# Ranking antibody variants against FeoA

The target was the iron transporter FeoA from Paraclostridium.

Target sequence: MSVNKLSIGSSGIVDYIFGENDFTRRLLALGCIEGTKITVKKIAPLGDPIIVNFRGFDIALRKKEAEYIKIK

Starting antibody Fv, with VH and VL each numbered sequentially: VH: QITLKESGPTLVKPTQTLTLTCSFSGFSLSNIYYAVGWIRQPPGKALEWLALIYNLIPDRHTTSLKTRLTISKDTSKNQVVLTMTNMDPVDTATYYCARVNFDSNSDDDPDMIWGQGTTVTVSS VL: ELVLTQPPSVSAAPGQKVTISCSGSSSDFESNEVSWYQQLPGTAPKLLIYDNNVRESGIPDRFSGSKSGTSATLGITGLQTGDEADYYCGTWDDDDDSLVFGGGTELTVL

Predicted starting complex, target first:
Amino acid sequence: MSVNKLSIGSSGIVDYIFGENDFTRRLLALGCIEGTKITVKKIAPLGDPIIVNFRGFDIALRKKEAEYIKIK
Amino acid sequence: QITLKESGPTLVKPTQTLTLTCSFSGFSLSNIYYAVGWIRQPPGKALEWLALIYNLIPDRHTTSLKTRLTISKDTSKNQVVLTMTNMDPVDTATYYCARVNFDSNSDDDPDMIWGQGTTVTVSS
Amino acid sequence: ELVLTQPPSVSAAPGQKVTISCSGSSSDFESNEVSWYQQLPGTAPKLLIYDNNVRESGIPDRFSGSKSGTSATLGITGLQTGDEADYYCGTWDDDDDSLVFGGGTELTVL
């Protein structure tokens, strides 16, 4: 299951991040790693992007980018 | 007060490239919680989403007509530019830009504010 | 490709209630949120409802939204002649990475 399928207010525990590119490296540098709790805080009115929180940080993701964040 | 205004040519010929500018005030795309989108509406027809751009690193955007559309921003000028290649009479429409707000802590700030639109006719 | 289906028109008398349906053709519709837009004649659209049932700032509570399974509904109570407009639903299509709008519903207040 991926973060892009979570509803507003739902949380998941990160299992792994799929792929090796600039985006995934930046997530890892921010501490989005296995065991990190990630919560969907808001979905923009158009349905993209979404706001997620992990480790106290809010970050905007495309729904397509959130697909790479796999949760347990 | 947040405002957006679309500008550009109102008449283009088939095959030409259309360039539209969205000039806005009252917010900045340096804020990661704001985006600017483009939507069009052919006369008497439904709304059609075109593109959305926002300030993420690396720059993020999404478009509906992939190879025909380019969207860019100039944050210092408060402008977003939409470029659409190979115009055809079916692209005749009113083009709107809109600000999208997805800040979870901004309940007093509207989530969407639309420009007035600009009508573009594609005709030989 | 996701298609959102709306009735082409609905009508009701002033003071009455009307509902406008929006149905989706894919699992993305079931898992994603619906937004609703009002377009008064000769004007730009405006957002009414997002996240299925949340009213935009300044929208009166006689406008409401709901979503169940493959269908979403915009409800309008206490109809006024100023409510005559085209109404669109929209949702994100994950497969196409884009927003999809319904075909629109023309509301007539008789």

All structures and binding outcomes described here were predicted by computation, and none was measured.

## Round 1: VL N32Y

VL N32, in CDR-L1, hydrogen-bonded to FeoA K63. In the N32Y variant, the predicted interaction was weakened, so the starting design remained the template. The tyrosine could not be placed reliably, leaving the cause uncertain, though its ring may have been too bulky for this small polar contact.

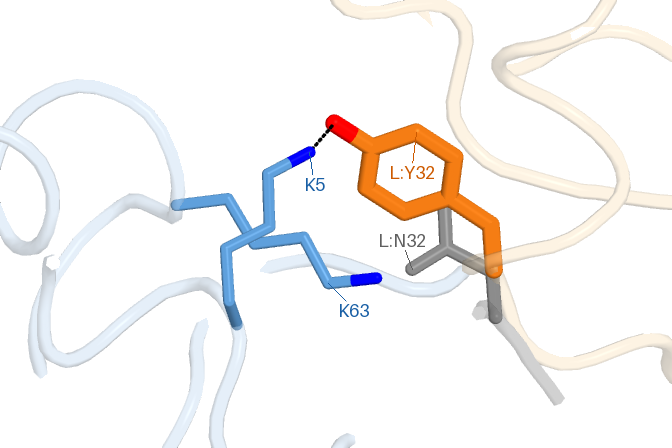
VL N32Y, with the old side chain in gray, the new one in orange, and FeoA K5 and K63 in blue. Each close-up shows one of several predicted models, with close polar atoms joined by dashes; only those that persist from model to model count as bonds in the text.

## Round 2: VH S104Q

VH S104, in CDR-H3, rested against FeoA K41 and K42. Substituting glutamine left the antibody a weaker predicted binder, and serine stayed. No dependable pose emerged, but a longer, flexible polar side chain may have fitted poorly here.

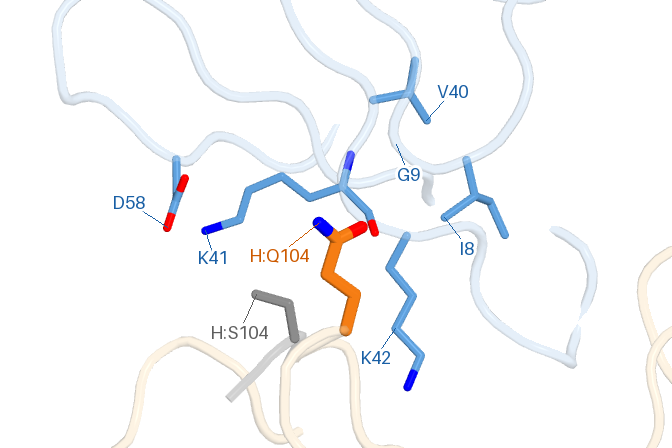
VH S104Q, shown with FeoA residues including K41, K42 and D58.

## Round 3: VH P58A

VH P58, in CDR-H2, only grazed FeoA R26. The alanine variant was expected to bind more weakly than the template and was set aside. Its pose was too uncertain to explain the loss. Proline restricts the backbone, so it may have mattered mainly for the shape of the loop.

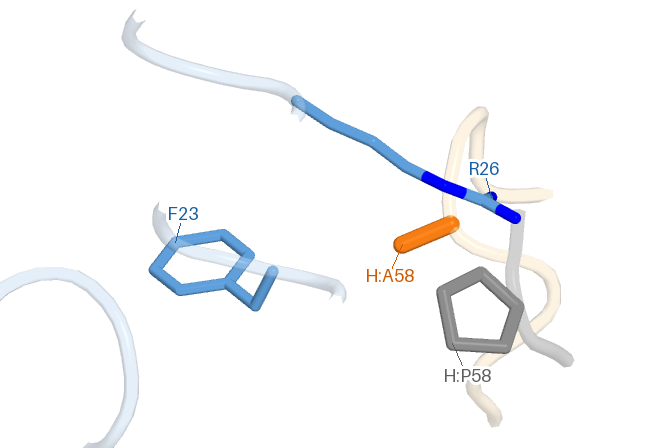
VH P58A laid onto the template's pose, with FeoA F23 and R26.

## Round 4: VL E33Y

VL E33, in CDR-L1, made marginal contact with FeoA I43. Tyrosine here yielded a tighter predicted binder, which became the template.

The ring lay against FeoA I8 and I43, and the residue hydrogen-bonded to the backbone of I8. A carboxylate is costly to bury beside isoleucines, so the gain probably came from a side chain that could both cover nonpolar surface and reach the target's backbone.

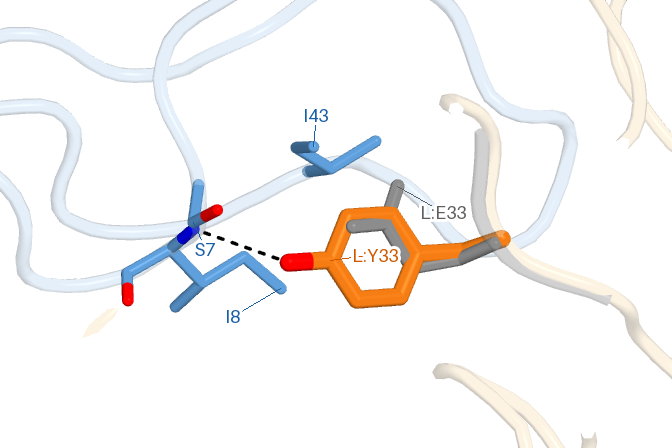
VL E33Y with FeoA S7, I8 and I43.

## Round 5: VH F102Y

VH F102, in CDR-H3, sat on a nonpolar patch formed by FeoA A44, P49, I51 and A60. In the F102Y variant, the modelled interaction was preserved, and the template was unchanged. Tyrosine kept the same partners, although VL Y50 lost contact with FeoA P45. The aromatic ring seemed to do the work, with no net benefit from the hydroxyl.

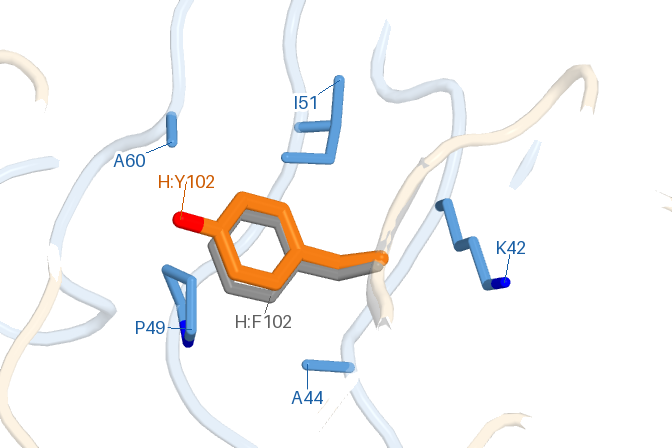
VH F102Y with FeoA K42, A44, P49, I51 and A60.

## Round 6: VL D28E

VL D28, in CDR-L1, formed a salt bridge with FeoA K5. Lengthening it to glutamate left a weaker predicted binder, so aspartate stayed.

Glutamate held no steady contact. VL D94 also lost its bridge to FeoA K5 while settling against K63, and VL N32 lost its hydrogen bond to that same K63. Since the charge was conserved, this network probably depended on side-chain length.

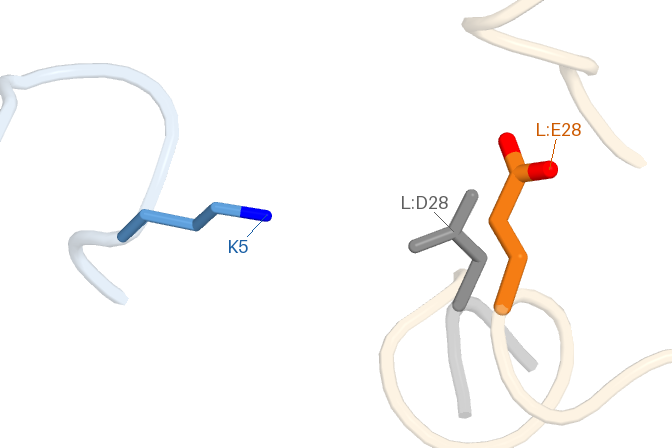
VL D28E with FeoA K5.

## Round 7: VH S104P

In the current template, VH S104 only brushed FeoA K41, K42 and D58. The proline variant was expected to bind more tightly and was carried forward.

Proline packed against FeoA K41 and I51, while VH I57 lost contact with FeoA R26. Its compact nonpolar ring plausibly suited the isoleucine and the lysine's hydrocarbon stem, and it may also have steadied CDR-H3.

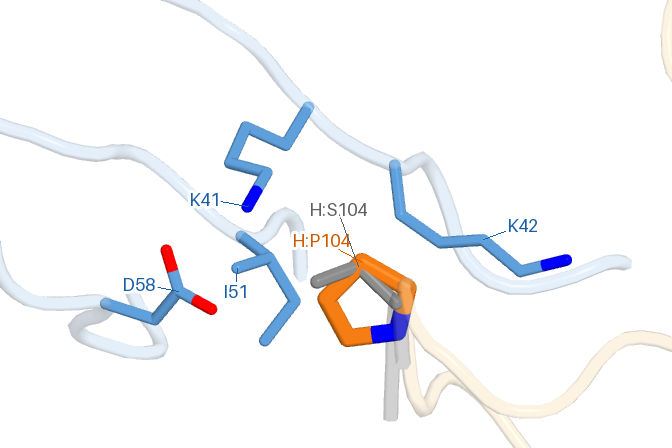
VH S104P with FeoA K41, K42, I51 and D58.

## Round 8: VH F102Y

With VH P104 nearby, VH F102 touched FeoA A44, P49 and I51. Applied to this template, F102Y yielded a looser predicted binder and was rejected.

Tyrosine retained those partners, VH I57 gained contact with FeoA P49, and VH M112 lost contact with FeoA P45. A stiffer loop may have been less able to accommodate the hydroxyl tolerated in round 5. A substitution's effect can depend on its background.

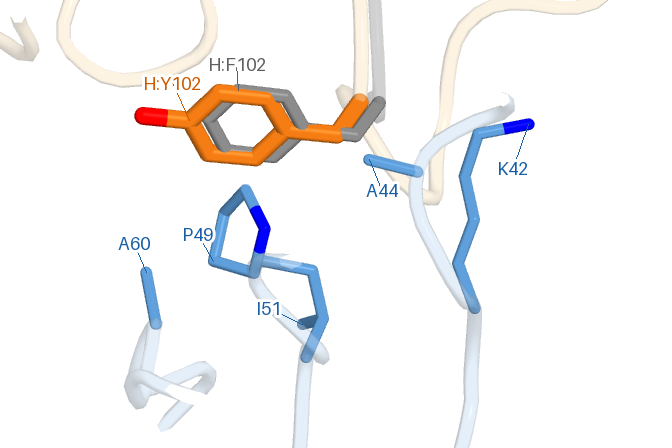
VH F102Y with FeoA K42, A44, P49, I51 and A60.

## Round 9: VH Y54D

VH Y54, in CDR-H2, leaned on FeoA P49. In the Y54D variant, the computed interaction was weakened, and tyrosine stayed. Aspartate formed a salt bridge with FeoA R62, but VL D97 lost its own bridge to that arginine. The antibody apparently gave up ring packing merely to exchange one ion pair for another.

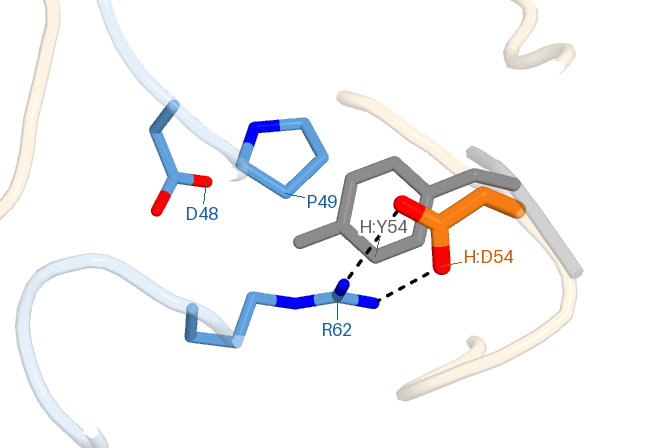
VH Y54D with FeoA D48, P49 and R62.

## Round 10: VH N101I

VH N101, in CDR-H3, had only faint contact with FeoA K42 and P45. Isoleucine left the antibody an equally good predicted binder and was not adopted. It merely skimmed FeoA P45, which VH M112 no longer touched. Added hydrophobicity probably offered little so far from the target surface.

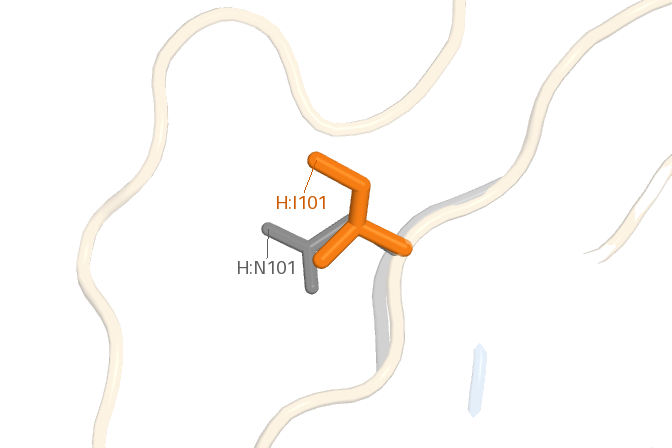
VH N101I, with no FeoA residue close enough to be drawn.

## Round 11: VH V100I

VH V100, in CDR-H3, nestled against FeoA P45 and L46. The isoleucine variant was expected to bind about as tightly as the template, which kept its valine. The contacts were the same, suggesting that the extra carbon fitted but covered little new surface.

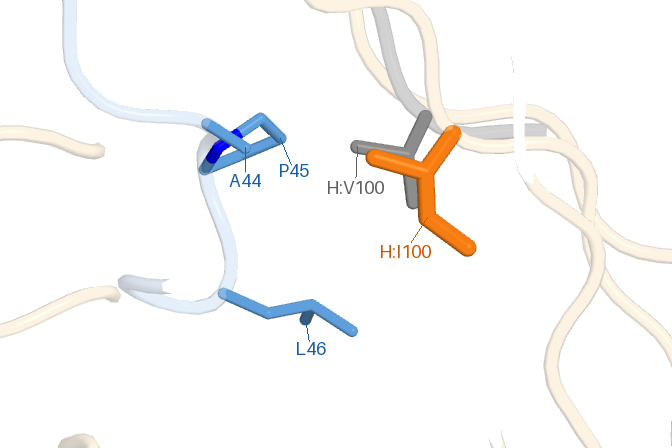
VH V100I with FeoA A44, P45 and L46.

## Round 12: VH P104D

VH P104 lay against FeoA K41 and I51. Aspartate in its place yielded a looser predicted binder, so proline was retained.

Aspartate formed a salt bridge with FeoA K41, and VH I57 regained FeoA R26, but the packing at position 104 was gone. Together with the serine and glutamine results, this suggested that a compact, rigid, nonpolar residue was worth more here than a polar or oppositely charged one.

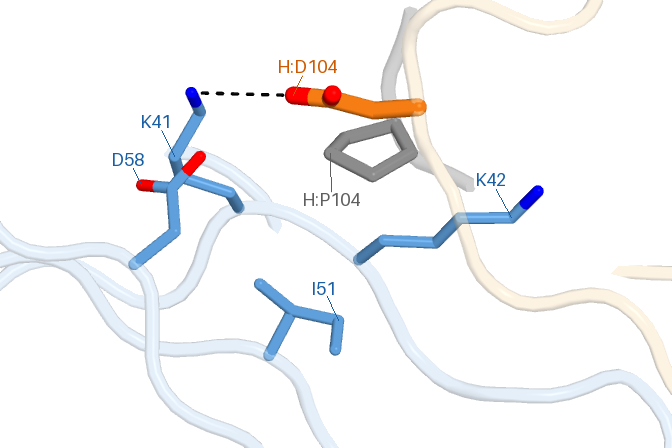
VH P104D with FeoA K41, K42, I51 and D58.

## Round 13: VL L99Y

VL L99, in CDR-L3, contacted FeoA L46. In the L99Y variant, the predicted interaction was strengthened, making it the new template.

Tyrosine still rested on FeoA L46. Elsewhere, VH P104 gained contact with FeoA D58, and VL D97 lost its salt bridge to FeoA R62. These contacts did not clearly explain the gain, though a longer side chain may have filled the space beside the target's leucine better.

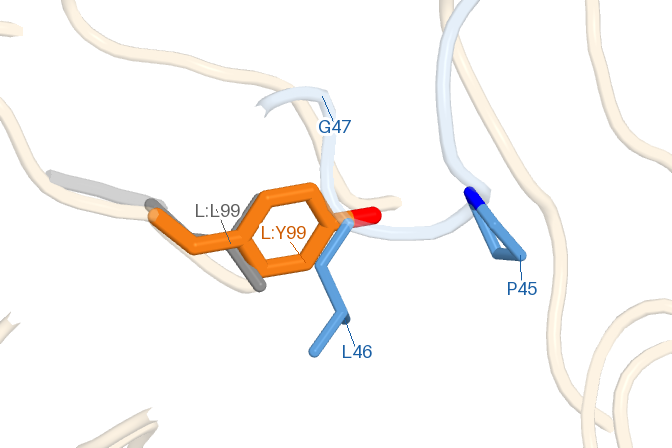
VL L99Y with FeoA P45, L46 and G47.

## Round 14: VL Y33R

VL Y33 covered FeoA I8 and I43 and hydrogen-bonded to the I8 backbone. Arginine left an equally good binder in the predictions, and tyrosine stayed.

Arginine kept the contact with FeoA I43 and bonded to the backbone of N4 and L6. VH L52 reached FeoA L46, and the backbones of VH D103 and S106 bonded to FeoA K42. In exchange, VH D111 let go of FeoA K42 and P45, and VL D28 lost its bridge to FeoA K5. Like tyrosine, arginine offers nonpolar surface and a hydrogen-bonding tip, which may explain the tie.

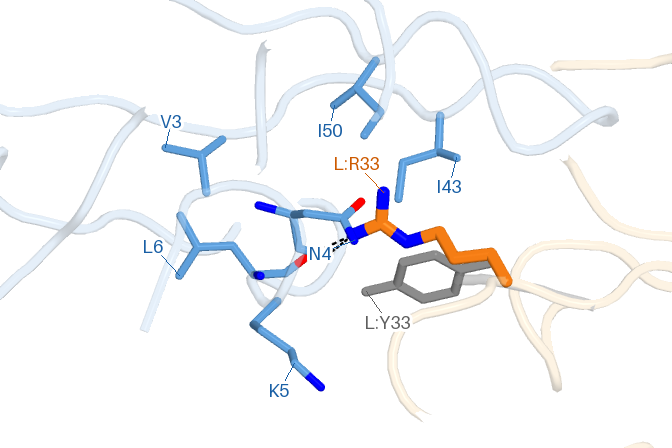
VL Y33R, with the template laid onto the variant's pose and FeoA residues including N4, K5, L6 and I43.

## Round 15: VH D103R

VH D103, in CDR-H3, scarcely reached FeoA K42. The arginine variant was expected to bind about as tightly as the template and was not kept.

Arginine was similarly peripheral. VH Y33 gained packing and a hydrogen bond with FeoA D58 as VH P104 lost that partner, VH I57 left FeoA R62, and VL D97 was no longer near the like-charged FeoA D48. Tolerance of a charge reversal implied that this side chain contributed little directly.

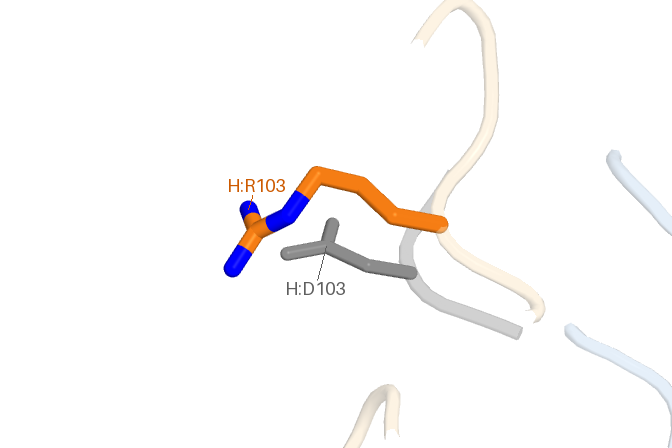
VH D103R, with no FeoA residue near enough to be drawn.

## Round 16: VH Y54D

VH Y54 now hydrogen-bonded to FeoA D48 as well as touching P49. Applied to this template, Y54D yielded an equivalent predicted binder and was not carried forward.

Aspartate again paired with FeoA R62, but sat near the negative D48. VH L56 gained contacts with FeoA P49, A60 and L61, while VH I57, VH P104 and VL D28 lost FeoA R62, D58 and K5, respectively. Unlike in round 9, VL D97 had no salt bridge to lose, which, with the new leucine packing, may have evened the trade.

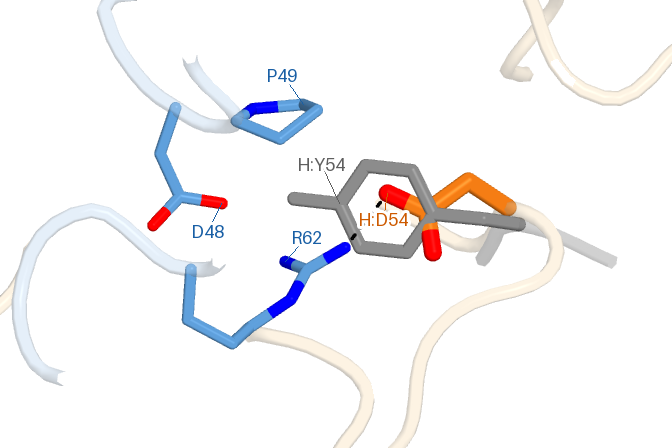
VH Y54D with FeoA D48, P49 and R62.

## Round 17: VL Y99K

VL Y99 rested on FeoA L46. In the Y99K variant, the modelled interaction was preserved, and the template kept tyrosine.

Lysine lay against FeoA L46 and hydrogen-bonded to its backbone. VH Y54 and L56 engaged FeoA R62 in place of VH I57, while VH P104 lost FeoA D58 and VL S35 lost its bond to the FeoA P45 backbone. A long side chain with a polar tip appeared sufficient, whether aromatic or not.

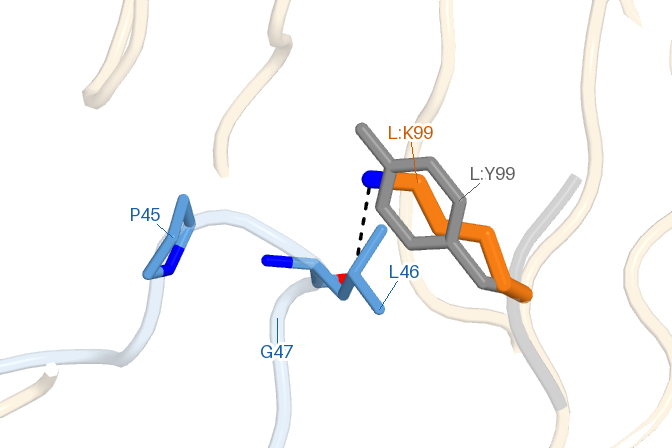
VL Y99K with FeoA P45, L46 and G47.

## The best design

The best design was the template from round 13, combining VL E33Y, VH S104P and VL L99Y. It was predicted to bind far better than the starting antibody, and its interface was modelled with confidence.

Final sequence: VH: QITLKESGPTLVKPTQTLTLTCSFSGFSLSNIYYAVGWIRQPPGKALEWLALIYNLIPDRHTTSLKTRLTISKDTSKNQVVLTMTNMDPVDTATYYCARVNFDPNSDDDPDMIWGQGTTVTVSS VL: ELVLTQPPSVSAAPGQKVTISCSGSSSDFESNYVSWYQQLPGTAPKLLIYDNNVRESGIPDRFSGSKSGTSATLGITGLQTGDEADYYCGTWDDDDDSYVFGGGTELTVL

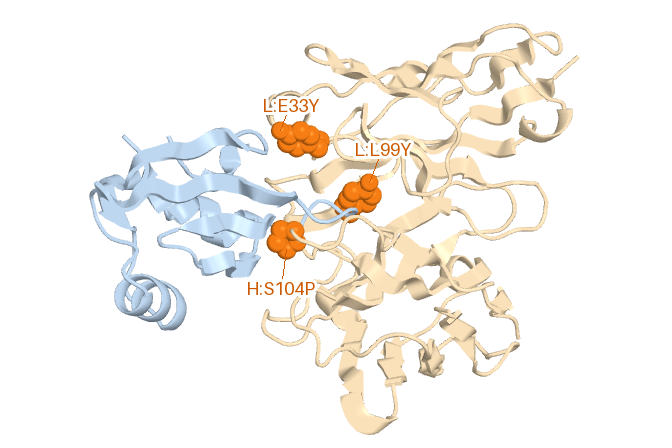
The final complex, with FeoA in pale blue, the antibody in pale orange and the side chains that differ from the start as orange spheres.

## What FeoA wants from a binder

The predictions favored nonpolar cover for the FeoA A44–P49 loop and neighboring I51, supplied by VH V100, F102 and M112 and VL W92. Around this core, they preferred compact, rigid proline at VH 104 and long side chains with polar tips at VL 33 (tyrosine or arginine, against FeoA I43) and VL 99 (tyrosine or lysine, against FeoA L46). At the rim, short polar residues met the target's lysines: VL D28, N32 and D94 engaged FeoA K5 and K63, and VH D111 paired with FeoA K42.

The predictions disfavored glutamate at VL 28, tyrosine at VL 32, alanine in place of VH P58, and glutamine or aspartate at VH 104. Tyrosine at VH 102 and aspartate at VH 54 were neutral at best, and the substitutions at VH 100, 101 and 103 added nothing. Trading existing packing for a new salt bridge did not improve predicted binding.